# A minibinder against a Methylobacterium DUF6894 protein

The target was a DUF6894 domain-containing protein from Methylobacterium.

Target sequence: MGARRYRFHCTDGRDAVFDLSGRLVQRERDLRGFAEQAARALMRGGDAHDAWVGWAVDVYDPLGRRRMTLPFADVPREGR

Starting binder: DEIELEDGVFVPTRIKLIEDGKRYYLGAGVRKSDKKVHLYAVKISDDKPEVEKLSEDEKKEIKKALSDDQKEEILDKLGRMDSDFPELADYILQ

Predicted complex (target, then binder):
């Protein structure tokens, strides 16, 4: 019913960027949009674009269960 | 790069942490007083690391999110410190 705090951790299984703050999300159907935003933020502000091969956003609910995984390759780029 | 703490030595990992737009590295080390693996947030700004404590909730979230490969890399780095901790995998997994 109310918003839940989800965490959007990015990883390729070896390297990672973990989301300590999390985000309040009203509905689970909105999770993909926030996951895409997290991926874009890293790809925009990080190293060369080819460094993201194998990376994905793992979305965790407040109980620590993984609810979805979004590969960076499936994220539409800005301006498309 | 080993960093000396009051209660032990730790190594930073390649894993990054983001909190409110601030970036840190996840660090791990063995605490002298209890010989257990502990997790820290490490801020490296000019080759001089600053270590900040992680809350118990933050530690729990990190432990749940670590992959087996990431845990193995942490244990491997800690093992190179010539440690007497055969239970390292158990502590990281908890």
């Amino acid at each position: 019913m109310g918003a839940r705090r989800y965490r959007f951790h990015c990883t390729d299984g070896r390297d990672a960027v973990f989301d300590l703050s999390g985000r309040l999300v009203q509905r689970e159907r909105d999770l993909r949009g926030f996951a895409e935003q997290a991926a874009r933020a890293l790809m925009r502000g990080g190293d060369a674009h080819d460094a993201w091969v194998g990376w994905a956003v793992d979305v965790y609910d407040p109980l620590g269960r993984r609810r979805m995984t979004l590969p960076f390759a499936d994220v539409p780029r800005e301006g498309r | 790069d080993e960093i000396e703490l009051e209660d032990g030595v730790f190594v930073p990992t390649r894993i990054k942490l983001i909190e409110d737009g601030k970036r840190y590295y996840l660090g791990a080390g063995v605490r002298k007083s209890d010989k257990k693996v502990h997790l820290y947030a490490v801020k490296i700004s000019d080759d001089k690391p600053e270590v900040e404590k992680l809350s118990e909730d933050e530690k729990k979230e990190i432990k749940k999110a670590l992959s087996d490969d990431q845990k193995e890399e942490i244990l491997d780095k800690l093992g190179r410190m010539d440690s007497d901790f055969p239970e390292l995998a158990d502590y990281i997994l908890q």

All structures and effects described here were computed by a predictive model rather than measured, and real binding may differ.

## 1. L17Q, E19K and E58D

This triple mutant gave a large predicted loss against the starting design, the first template. Binder L17 had packed against target F18 and L20, while binder E19 and E58 also touched L20. The mutant could not be placed reliably. A polar glutamine may have suited that hydrophobic patch poorly, but no mutation was tested alone.

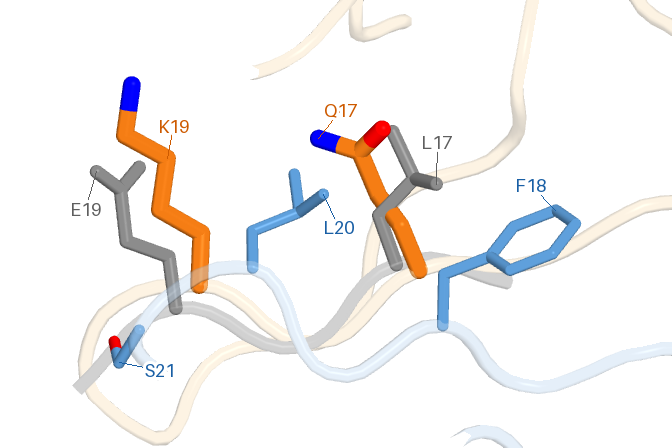
L17Q and E19K near target F18, L20 and S21, with old side chains gray, new ones orange and target residues blue. Only one of the repeated predictions is pictured each time, with dashes for its possible hydrogen bonds; the description keeps to bonds found in a majority of the models.

## 2. L17M and L54F

With L17M and L54F, the modelled interaction became much weaker, and no dependable pose emerged. Binder L54, in a loop, had only grazed target L20. Both replacements were hydrophobic, so shape may have mattered: methionine is more flexible than leucine, and phenylalanine bulkier.

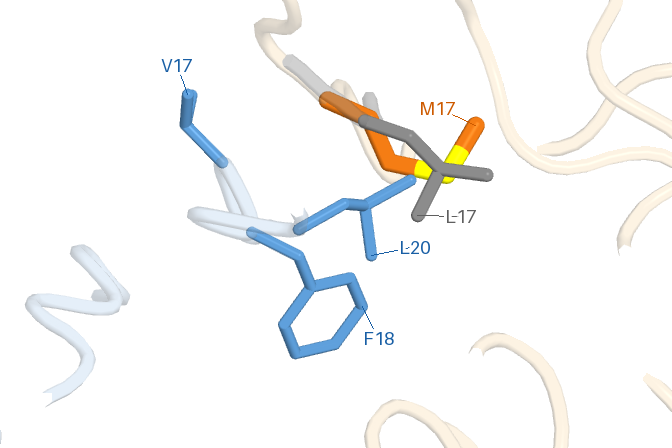
L17M beside target V17, F18 and L20.

## 3. E73R

E73R was predicted to destabilize the complex. The glutamate, in the binder's second helix, had lain just within reach of target R14. The arginine packed against that residue and hydrogen-bonded to its backbone, but brought two positive charges together. Repulsion probably outweighed the added contacts.

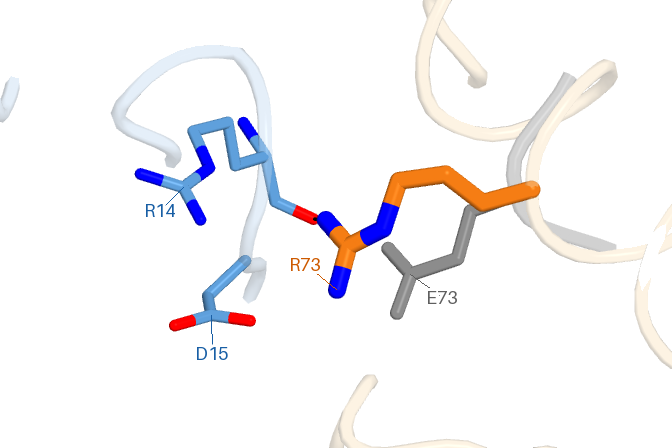
E73R beside target R14 and D15.

## 4. E58Q

E58Q left predicted binding essentially unchanged. From the binder's first helix, glutamine packed on target L20 as glutamate had, and binder L54 moved into contact with it too. The charge at binder position 58 appeared dispensable, and the template was retained.

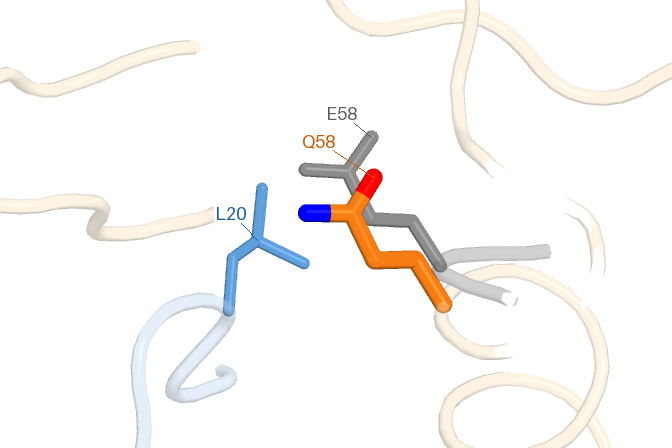
E58Q beside target L20.

## 5. R14N, L54I and I62K

By the model, this mutant was far less likely to bind. Its position on the target was uncertain. In the template, binder R14 formed a salt bridge with target D15, L54 skirted target L20, and I62 packed on target F18 and L20. Placing lysine against those hydrophobic residues was a plausible cause, though not an isolated one.

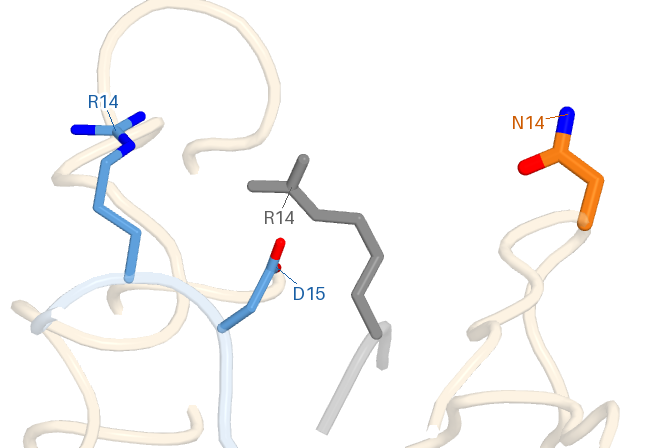
R14N near target R14 and D15, with the mutant overlaid on the template's pose.

## 6. E61A

E61A produced a predicted gain and became the template. Alanine, in the binder's first helix, still packed on target R7 but gave up the glutamate's salt bridge to it. Binder L54 gained contact with target L20, as it had without benefit in mutant 4. The contacts therefore did not explain the gain, although alanine's preference for helices may have helped.

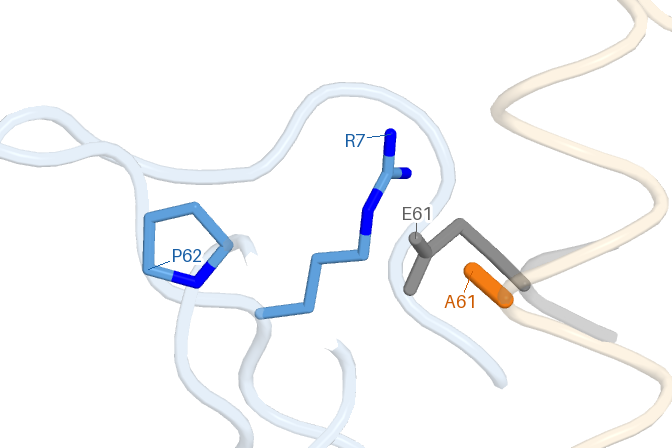
E61A beside target R7 and P62.

## 7. R14G

The modelled interaction was about as strong with R14G as without it, so the template stayed. Glycine in this binder loop lost the salt bridge to target D15 and made no lasting contact. The bridge apparently contributed little overall, perhaps because the positive target R14 lay nearby.

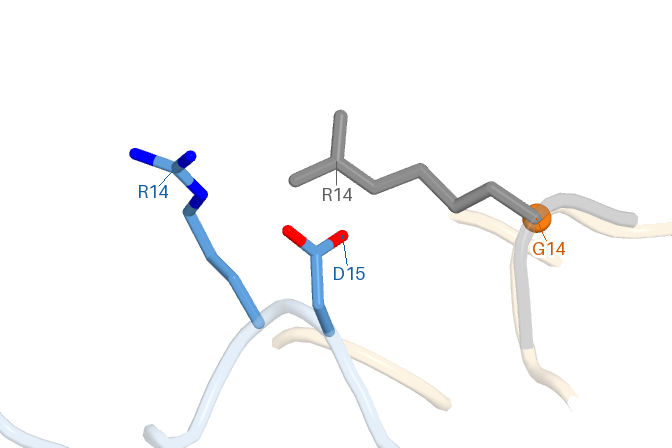
R14G near target R14 and D15.

## 8. I15M, L66T and Q70L

This mutant was expected to be a much weaker binder. No convincing arrangement of the complex was found. Binder loop residues I15 and L66 had packed on target F18, while binder Q70 had hydrogen-bonded to target T11 and the backbone of target R14 and D15. Leucine's side chain cannot make those bonds, and threonine offers less hydrophobic surface, so either change could have contributed.

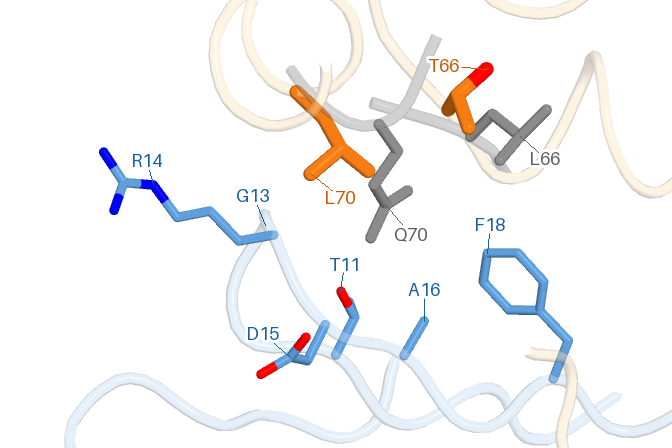
Q70L and L66T near target T11, G13, R14, D15, A16 and F18, with the mutant overlaid on the template's pose.

## 9. L17K and E58L

A large predicted loss followed L17K and E58L, leaving the pose unresolved. Both binder positions had touched target L20, and L17 had also contacted target F18. Burying lysine's charge there would probably be costly, although the effect of E58L could not be separated.

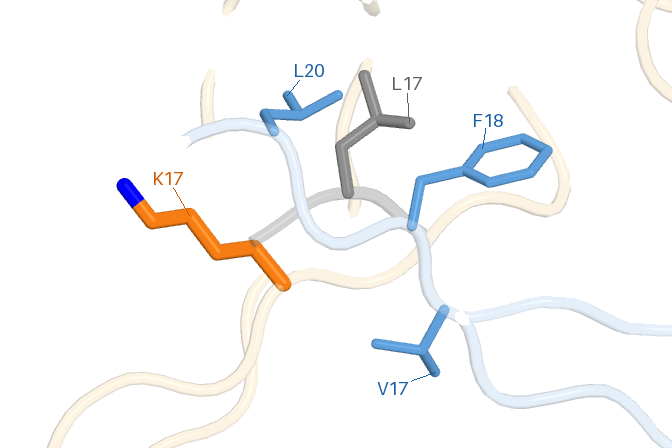
L17K beside target V17, F18 and L20.

## 10. I15F and A61K

Together, I15F and A61K were predicted to destabilize the complex severely. The model gave no trustworthy pose. Phenylalanine may have crowded the spot where binder I15 met target F18, and lysine may have been repelled by target R7, which binder A61 had touched.

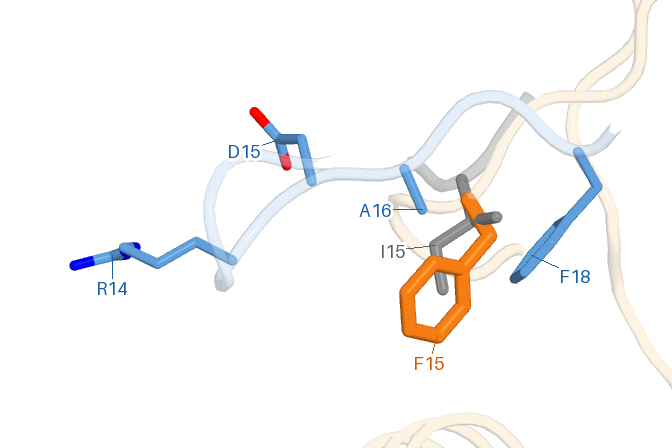
I15F near target R14, D15, A16 and F18.

## 11. I62V and K64D

The modelled interaction grew stronger with I62V and K64D, and this mutant became the template. The smaller valine kept its contact with target F18 but no longer reached L20. Aspartate, like the lysine before it, only brushed target Y60 and G64. Elsewhere, binder D20 gained hydrogen bonds to target S21. A slight resettling of the binder may have helped, but neither mutation could be credited alone.

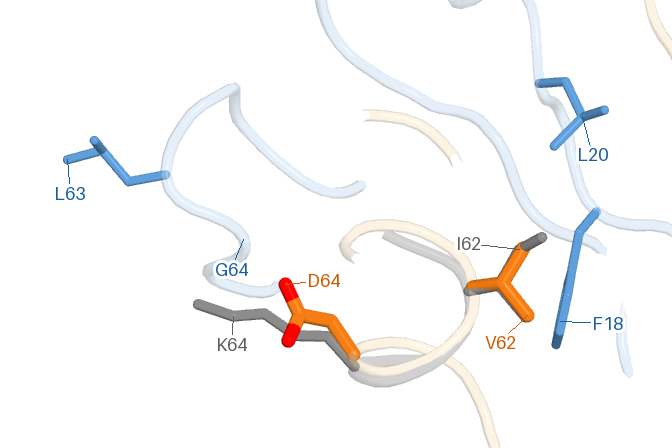
I62V and K64D near target F18, L20, L63 and G64.

## 12. I18V, R23M and E73K

This combination was less likely to bind, by the model. Binder V18 preserved the backbone hydrogen bonds to target F18 and L20, and M23 packed on target V17, whereas R23 had grazed target L42. E73K replaced a salt bridge to target R14 with a meeting of like charges. Given the result with E73R, that reversal was the likeliest cause.

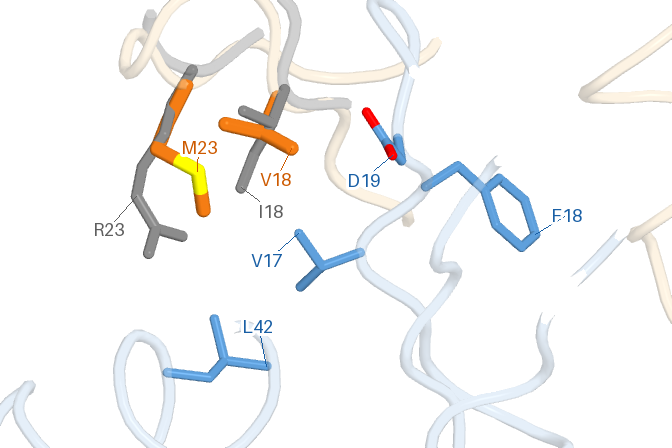
I18V and R23M near target V17, F18, D19 and L42.

## 13. R14Q, A61R and V62N

These mutations brought a steep predicted loss, with no reliable placement of the binder. Losing the salt bridge from binder R14 to target D15 had been tolerated in R14G. Suspicion thus fell more on the new arginine where A61 had touched target R7, and on the polar asparagine where V62 had packed on target F18.

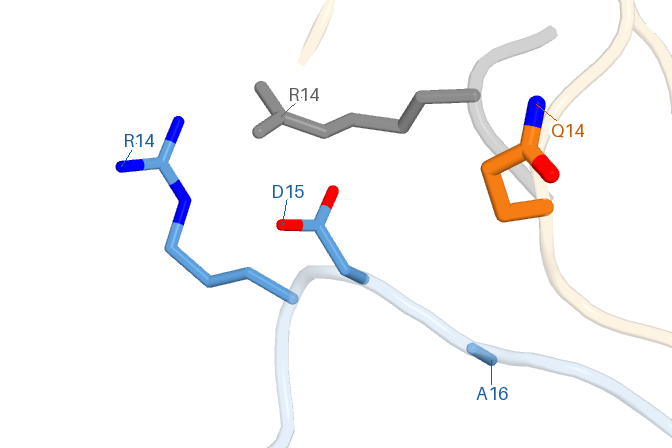
R14Q near target R14, D15 and A16, with the mutant overlaid on the template's pose.

## 14. I15Q, L17V and I18L

This mutant was expected to be a stronger binder and took over as the template. Binder Q15 still packed on target F18 and added hydrogen bonds to the backbone of target R14 and A16, while binder Q70 lost its bond to that R14 backbone. In the binder's strand, V17 retained contact with target L20 but not F18. Binder L18 kept the backbone pairing but stopped packing on target V17.

The glutamine's new bonds, and valine's preference for strands, offered possible explanations, though the mutations were not separated.

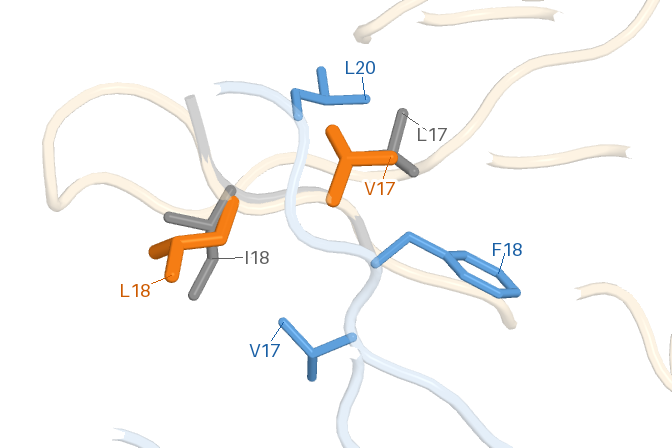
I18L and L17V beside target V17, F18 and L20.

## 15. E19I, E58Q and D69A

Neither a clear predicted gain nor a loss came from this mutant, and it was not carried forward. Binder I19 and Q58 packed on target L20 like their predecessors. Alanine at binder position 69 largely gave up the packing on target R14, while binder D57 gained a salt bridge to target R7. These changes were either minor or offset one another.

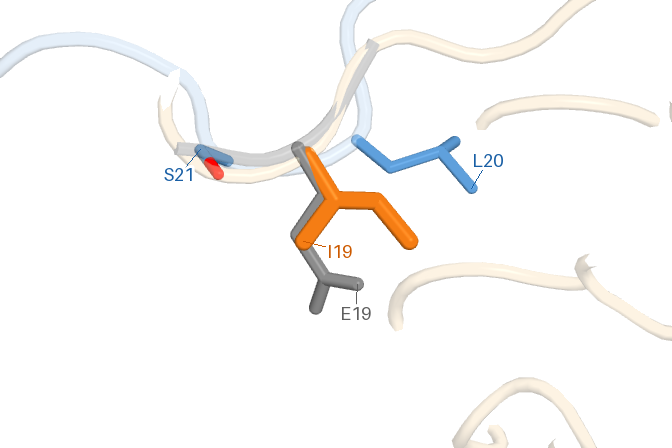
E19I beside target L20 and S21.

## 16. V9K and E19I

Predicted binding held level with V9K and E19I, so the template stood. Binder position 9 made no persistent target contact with either side chain. Isoleucine at binder position 19 again packed on target L20, suggesting that extra hydrophobicity there added little.

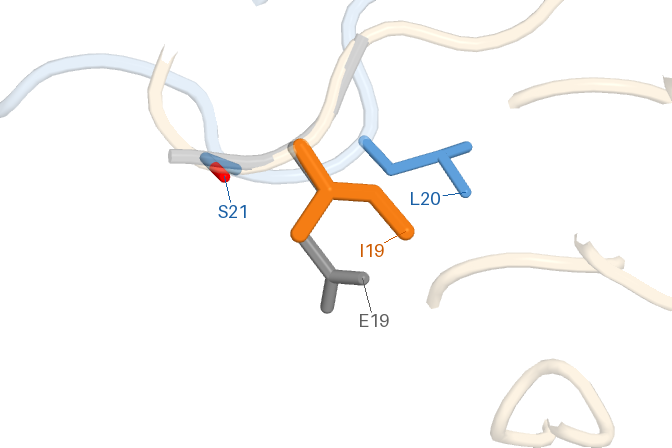
E19I next to target L20 and S21.

## What the predictions favored

The best design was mutant 14, which carried I15Q, L17V, I18L, E61A, I62V and K64D. It had a confidently modelled interface and was expected to be a much stronger binder than the starting design.

Final binder: DEIELEDGVFVPTRQKVLEDGKRYYLGAGVRKSDKKVHLYAVKISDDKPEVEKLSEDEKKAVKDALSDDQKEEILDKLGRMDSDFPELADYILQ

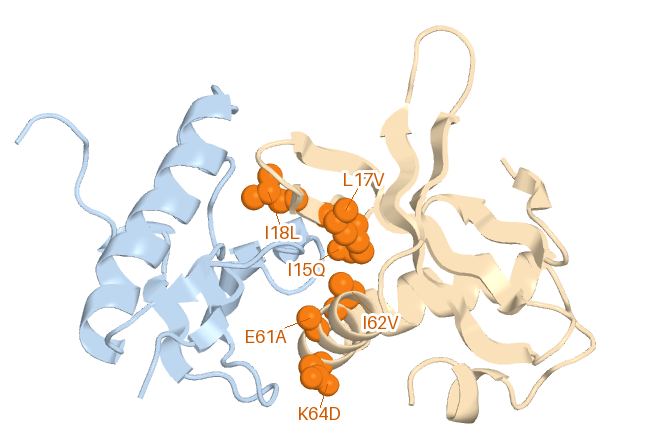
The final complex, with the target pale blue, the binder pale orange and side chains that differ from the start as orange spheres.

The predictions favored a binder strand paired with the target's, through backbone hydrogen bonds from binder K16 and L18 to target A16, F18 and L20. Around target F18 and L20, they favored compact hydrophobic side chains: binder V17, L54, V62, A65 and L66. Glutamines at binder positions 15 and 70 suited the target's T11 to A16 stretch, where they could bond to backbone, and binder D20 bonded to target S21. Alanine was preferred at binder position 61, while positions 14, 19 and 58 tolerated some substitution.

The clearest feature to avoid was positive charge at binder position 73, facing target R14. Positive charge at binder position 61, polar or charged residues at 17 and 62, methionine at 15 or 17, phenylalanine at 15 or 54, and loss of Q70 all accompanied large predicted losses, but were seen only alongside other mutations.